# Shaping a minibinder against a YdhG-like protein

Our target is a YdhG-like domain-containing protein from an unclassified Bacteroides. Its site spans strands and loops, mixing aromatic side chains with lysines.

Here is the target: MNDDPKVIEYINAAQSHQKEIMLTIRKMIFELVPDVGEAIKWGTPVYSRIKNICYMAAFKKHVTFAFYNGQMLKDPDGILEGTGKMMKHIKFKKIEDVDQEQIKKWILEGFYV

And here is our starting binder, a helical protein of 75 residues: SLSQEELDQFTAQLHFFVLELFDDVKDAPAEVAAKVAEYERTADALAKRATTKEQKDVVKEIYRVLARLRELIAQ

Folding the sequences together gives this model.
């Protein structure tokens, strides 16, 4: 288990429904990327393998899950949003917004492609 | 010390974070004001480390967004 207690503190400080969203994303990351590094970087949970790959952040009205090099992700329906050239993100307001099949595909693409 | 790739990543991340504050500025202006002050300090740290034109341009945009938020809070 590569968990970081500071990440657990971050998740536990969020609203209950946001905690559920973040724990679900975190579980998918650890299941798919067993050697993943986990740390707080610049105030949010960051997930890395050799380099930083993705982060998640709780805001007042949603949770953001973002990929630093997100322009390489397959997104034919244009679900991902972005600022700048490379970073892409998706926002979740409730656990039902988390399409686990889609999110798992992006996690695999971000870490292994 | 941050690598140049990490500096690019965290500058882009902060840019996104300051833009998110527009969603909250009408409903929670005191909370937004506190976040603006925090993000100004973060932007100052990034500005000291920025070396490329792209990094400096994004830092300039971050400051423009923070200034816009302060204007909205003052109204």
């Amino acid at each position: 288990m590569n968990d970081d207690p500071k990440v657990i503190e971050y998740i536990n400080a969020a609203q209950s429904h946001q905690k559920e969203i973040m724990l679900t994303i975190r579980k998918m990351i650890f299941e798919l990327v067993p050697d993943v590094g986990e740390a707080i970087k610049w105030g949010t949970p960051v997930y890395s393998r050799i380099k930083n790959i993705c982060y998640m952040a709780a805001f007042k009205k949603h949770v953001t899950f973002a990929f630093y090099n997100g322009q390489m992700l397959k997104d034919p329906d244009g679900i991902l949003e972005g600022t700048g050239k490379m970073m892409k993100h998706i926002k979740f307001k409730k656990i039902e917004d988390v399409d686990q099949e889609q999110i798992k595909k992006w996690i695999l693409e971000g870490f292994y492609v | 010390s941050l690598s140049q790739e990490e500096l690019d990543q965290f500058t882009a991340q902060l840019h996104f974070f300051v833009l998110e504050l527009f969603d909250d500025v009408k409903d929670a202006p005191a909370e937004v004001a506190a976040k603006v002050a925090e993000y100004e300090r973060t932007a100052d740290a990034l500005a000291k480390r920025a070396t490329t034109k792209e990094q400096k341009d994004v830092v300039k945009e971050i400051y423009r967004v923070l200034a816009r938020l302060r204007e909205l809070i003052a109204q």

The binder's first helix runs from the target's K51 and W42, across Y55 and F59, toward K61, while its second helix also meets W42. All structures here are models, and every effect on binding is computed from them, not measured. Changes are always to the binder, and each mutant is built on the running best and compared with it.

## 1. F17N

We begin with F17, whose ring rests against the target's T44, Y55, A57 and F59. The prediction marks F17N as strongly affinity-reducing. Asparagine only grazes that patch, and in this setting nothing appears to make up for the lost ring.

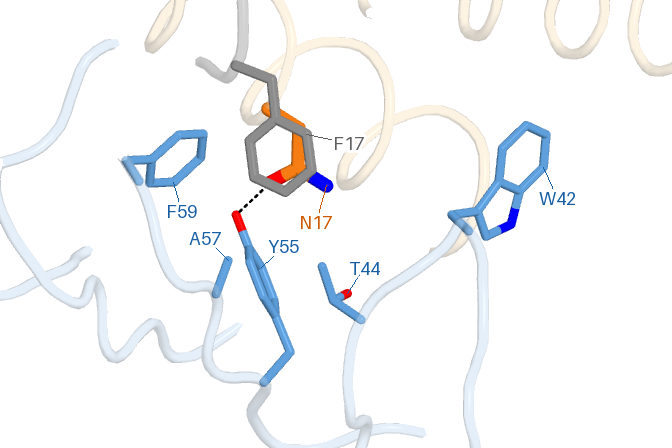
F17N near the target's T44, Y55, A57 and F59, with the old side chain gray, the new one orange and target residues blue. Each close-up shows one of several predicted models, with close polar atoms joined by dashes; the text follows the consensus of the predictions, so the two can differ.

## 2. Q13M

Q13 lies against the target's Y55 and Y68 and hydrogen-bonds to T44 and Y68. With Q13M, predicted binding deteriorates sharply. Methionine touches W42 and Y55 but cannot keep those bonds, and bonds to the target's N52 also go. Here the added nonpolar contact seems insufficient compensation.

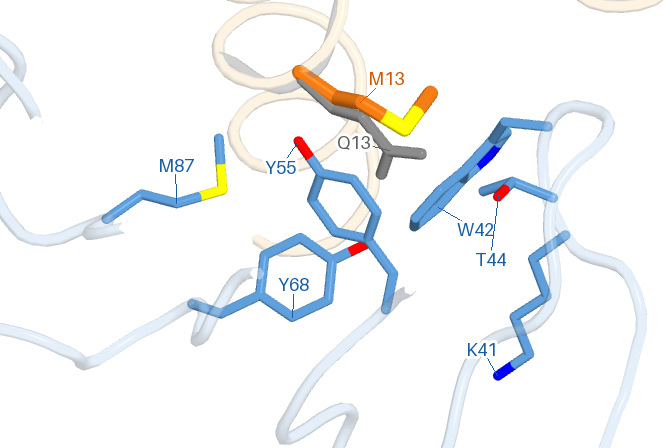
Q13M with the target's W42, T44, Y55 and Y68.

## 3. T42F

The binder's T42, in the second helix, touches the target's W42. For T42F, we'd expect stronger binding than the running best's. Phenylalanine reaches both W42 and G43, probably covering that loop more fully, although Q13 loses its bond to T44. We carry F42 forward.

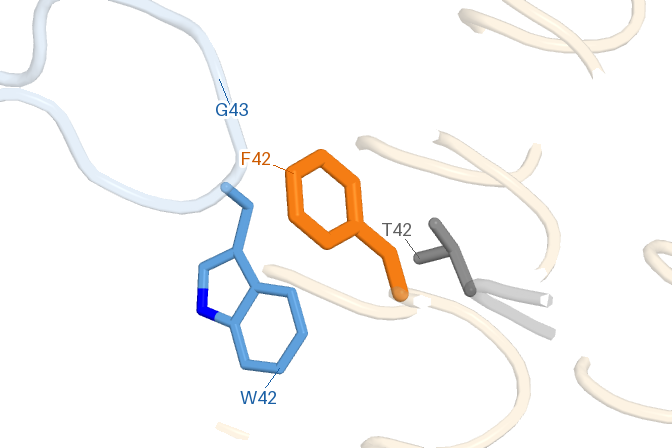
T42F beside the target's W42 and G43.

## 4. Q13N, A45S, L46Y

Q13 contacts the target's Y55 and Y68, while A45 and L46 touch its W42. For Q13N, A45S and L46Y together, the computed call is much worse. N13 still bonds to Y68 and Y46 bonds to W42, but S45 loses contact, and the binder's F10 and F17 each give up some packing. Polar groups may be poor substitutes for that packing.

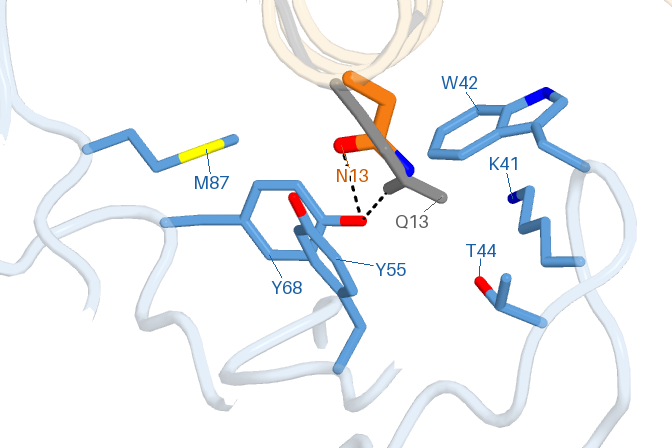
Q13N with the target's W42, Y55 and Y68.

## 5. F10Y, E20R

The binder's F10 sits against the target's K41 and W42; E20 touches F59, hydrogen-bonds to H62 and pairs with K91. Should we adopt F10Y and E20R, the model says the target will be held more weakly. The new tyrosine bonds to N52 but leaves K41. R20 puts positive charge beside K91, a plausible cost, though not an isolated one.

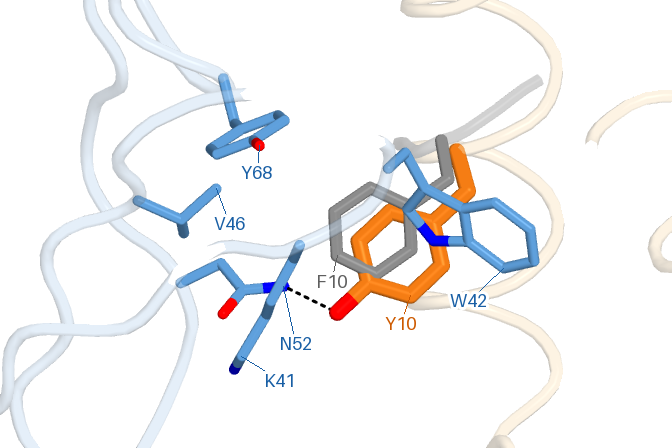
F10Y with the target's K41, W42 and N52.

## 6. F17D, E20K, E31T

F17 covers the patch around the target's Y55 and F59, while E20 and E31 form salt bridges with K91 and K60. The trio F17D, E20K and E31T greatly impairs predicted binding. No reliable placement emerges, so we can only suspect the combined loss of a ring and favorable charges.

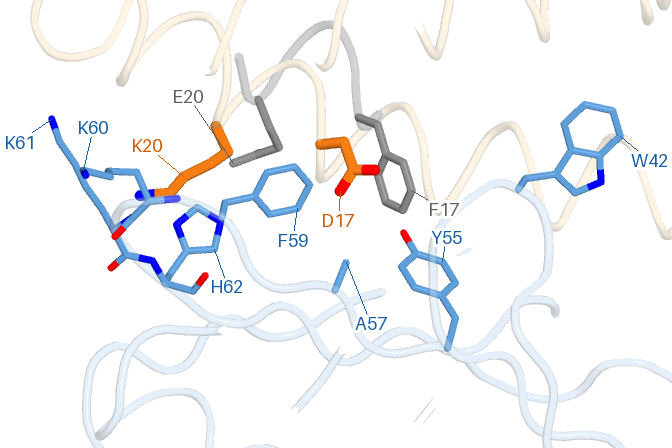
F17D and E20K laid onto the earlier design's pose, near the target's Y55, F59 and H62.

## 7. Y39F

Y39, in the second helix, only brushes the target's F59. Y39F comes out as strongly affinity-reducing in the model. The binder shifts, F39 grazes W42, and first-helix contacts with K41, N52 and Y68 are lost. The contacts don't explain why removing a hydroxyl does so much.

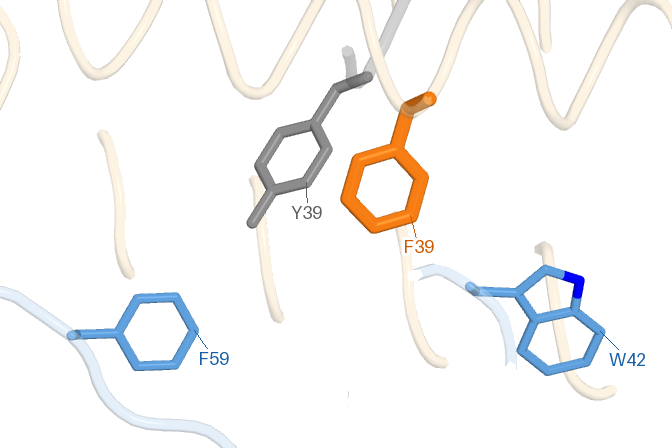
Y39F with the target's W42 and F59.

## 8. E6W, E31D

E6 hydrogen-bonds to the target's N52, and E31 pairs with K60. With E6W and E31D, predicted binding deteriorates. D31 keeps its salt bridge, but W6 hardly reaches N52, and the binder's E5 loses its bridge to K51. That suggests trouble near position 6.

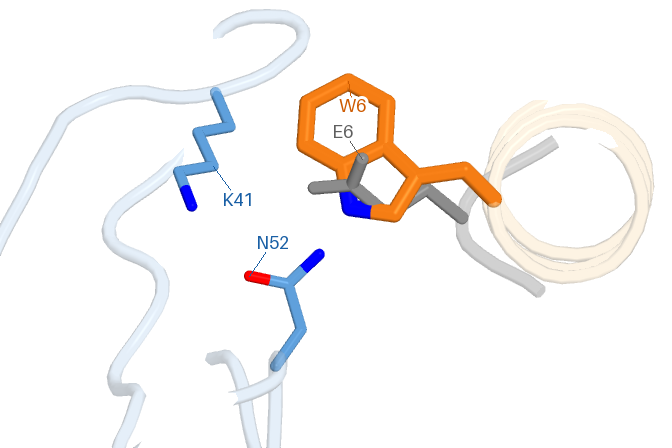
E6W near the target's K41 and N52.

## 9. E5K, F16W, E20R

E5 and E20 pair with the target's K51 and K91, and F16 leans on T64 and H89. For E5K, F16W and E20R combined, we'd expect far weaker binding. The model cannot place this mutant with confidence. Repulsion from the lysines is a reasonable guess, and the larger ring may contribute.

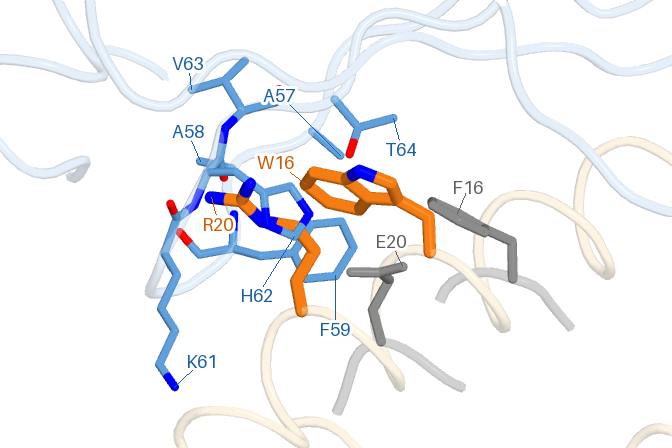
F16W and E20R laid onto the earlier design's pose, near the target's F59, H62 and T64.

## 10. F42T, E61K, V65L

F42 covers the target's W42 and G43; the binder's E61 and V65, in the third helix, make no lasting contact. For F42T, E61K and V65L, the predicted call is worse. The third-helix positions stay off the interface, while threonine gives up G43. Although Q13 regains its bond to T44, the result fits our earlier evidence for phenylalanine.

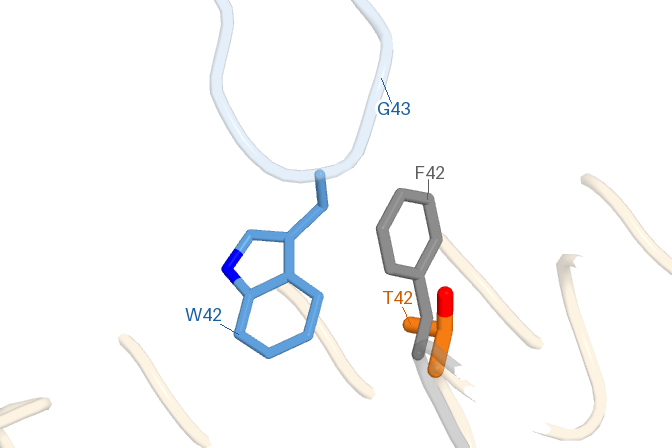
F42T beside the target's W42 and G43.

## 11. Q9V, F42S

Q9 hydrogen-bonds to the target's N52 and touches Y68, while F42 lies over W42 and G43. If we take Q9V and F42S, the target should be held far more weakly, by the model's reckoning. There is no dependable pose to inspect. Valine cannot offer glutamine's side-chain bonds and serine has no ring, so either could matter.

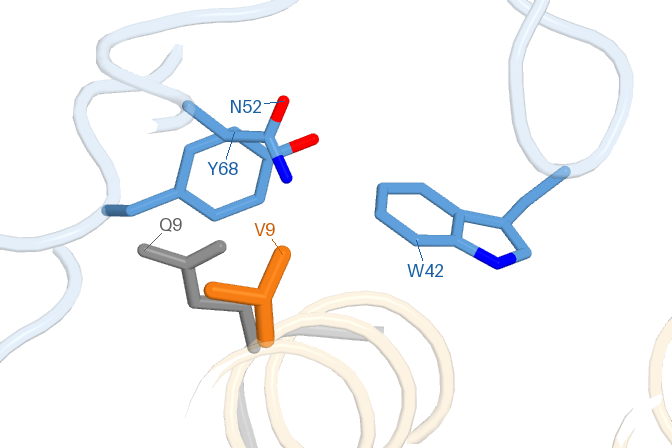
Q9V with the target's W42, N52 and Y68.

## 12. E6R

We return to E6 and its hydrogen bond with the target's N52. On its own, E6R impairs predicted binding. Arginine merely skims I50 and N52. As with tryptophan, both the bond and the negative charge are gone, suggesting that an acid suits this spot near K41.

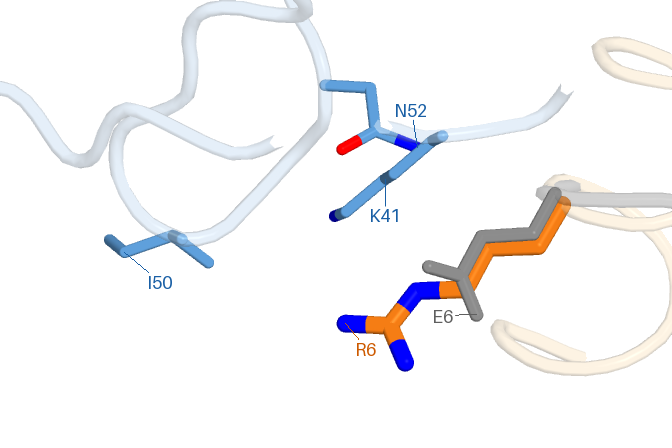
E6R near the target's K41, I50 and N52.

## 13. F16G, F42Y

F16 rests on the target's T64 and H89, and F42 on W42 and G43. F16G with F42Y is predicted to be strongly affinity-reducing. Y42 keeps W42 and bonds to the G43 backbone, but G16 loses contact and the binder shifts. Glycine removes a ring and tends to loosen helices, making it the likelier cause.

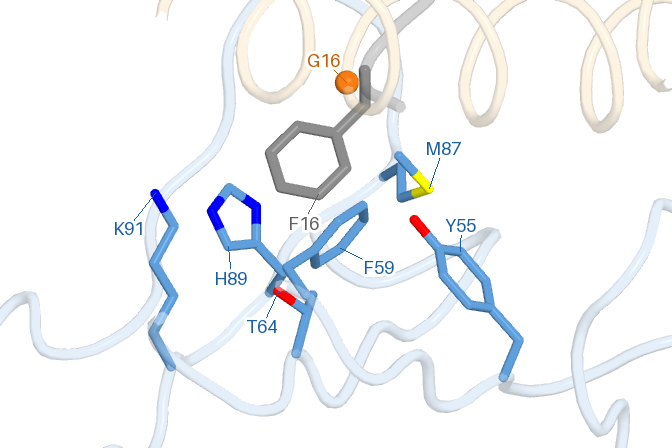
F16G with the target's T64, M87 and H89.

## 14. A12E, A45R

A12 just reaches the target's M87, and A45 touches W42. With A12E and A45R, predicted binding improves. E12 lies along G84 and M87 and hydrogen-bonds to the K85 backbone, R45 stays against W42, and the binder's F16 picks up M87. The longer reach into that loop probably helps, though we can't divide the credit. We keep both changes.

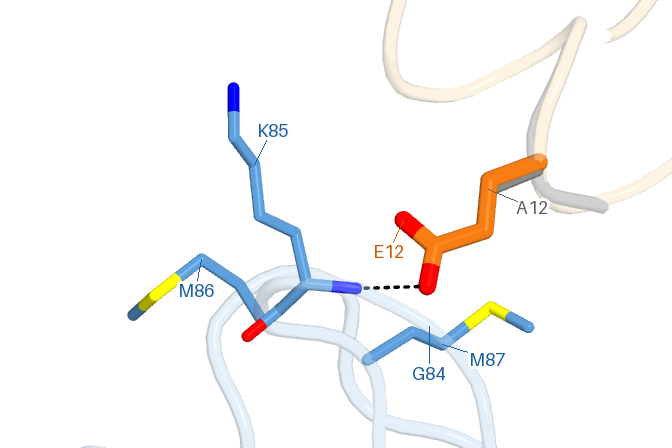
A12E beside the target's G84, K85, M86 and M87.

## 15. T11L, Q13M, F17N

T11 has no steady target contact, Q13 meets the target's Y55 and Y68, and F17 covers T44, Y55, A57 and F59. For T11L, Q13M and F17N together, we'd expect stronger binding than the running best's.

M13 now spreads across W42, T44, Y55 and Y68, while N17 hydrogen-bonds to T44 and touches F59. The binder's E20 gains a bond to T64, and L11 stays off the interface. Yet Q13M and F17N each fared badly alone. Perhaps they trade roles, with methionine supplying the packing and asparagine the polar contact. L11 and the changes adopted in between could also matter. All three go forward.

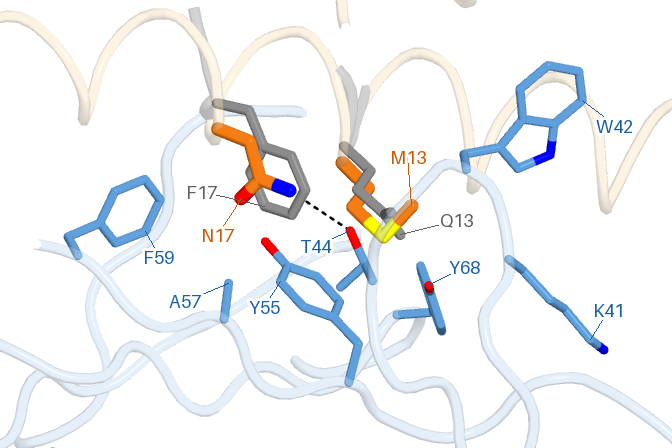
Q13M and F17N with the target's W42, T44, Y55, F59 and Y68.

## 16. E20R, E31A

E20 bonds to the target's H62 and T64 and pairs with K91, while E31 pairs with K60. For E20R and E31A, the computed call is worse. R20 touches F59 and H62 but sits near K91's like charge, A31 scarcely reaches K60, and N17 swaps its bond from T44 to Y55. The lost salt bridges are the likely cost.

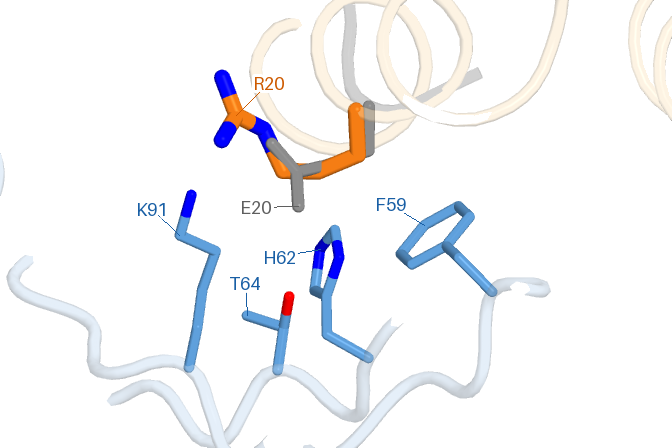
E20R with the target's F59, H62, T64 and K91.

## 17. E5D, F10L, D24L

E5 pairs with the target's K51, F10 contacts K41, W42 and N52, and D24 bonds to the K60 backbone. Should we adopt E5D, F10L and D24L, the predicted hold on the target becomes much weaker. D5 loses K51, L10 keeps only W42, and L24 trades its bond for contact with F59 and K61. The binder's Q9 and N17 lose bonds too. The shorter side chains at 5 and 10 may simply lack the reach.

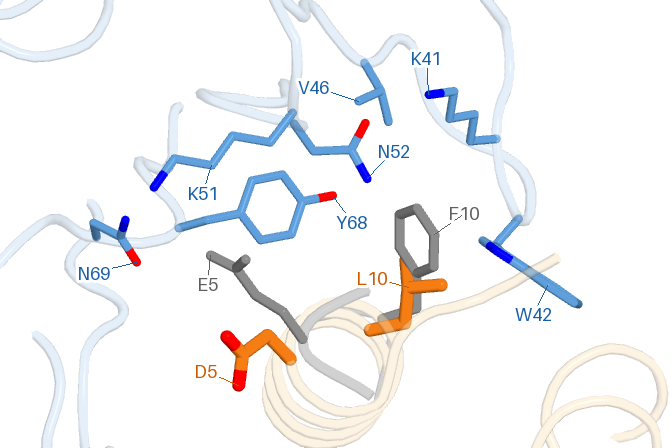
F10L and E5D with the target's K41, W42, K51 and N52.

## What this target wants

The best design is mutant 15, carrying T11L, A12E, Q13M, F17N, T42F and A45R. Its interface is modelled confidently, and its predicted binding is far better than the start's.

Here is its sequence: SLSQEELDQFLEMLHFNVLELFDDVKDAPAEVAAKVAEYERFADRLAKRATTKEQKDVVKEIYRVLARLRELIAQ

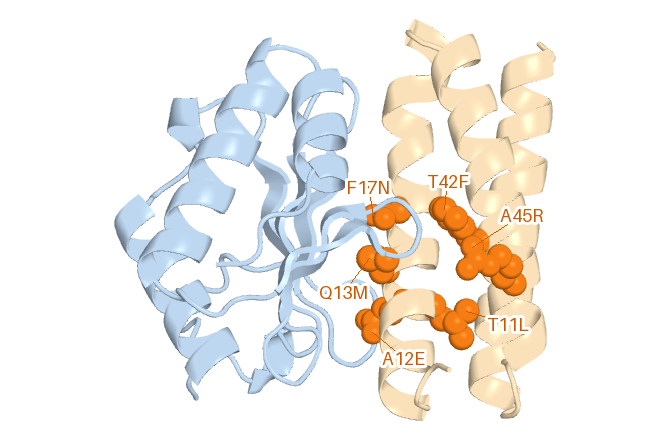
The final complex, with the target pale blue, the binder pale orange and side chains that differ from the start as orange spheres.

The predictions favor nonpolar cover around the target's W42, supplied by the binder's F10, M13, F42 and L46, with R45 alongside. Phenylalanine at 42 has the most direct support. Another ring, F16, covers the target's T64, M87 and H89. Binder positions 13 and 17 are best chosen together, since methionine and asparagine are favored only in combination.

Around that core, the predictions favor acids facing the target's lysines: E5 to K51, E20 to K91, D27 to K61 and E31 to K60. They also favor hydrogen-bonding side chains, with E6 and Q9 at the target's N52, E12 at the K85 and M87 backbone, and D24 at the K60 backbone. Many of these preferences rest on grouped changes or modelled contacts alone.

Finally, the predictions argue against positive charges at binder positions 5, 6 and 20, against shrinking the rings at 10, 16 and 42, and against removing the hydroxyl of Y39.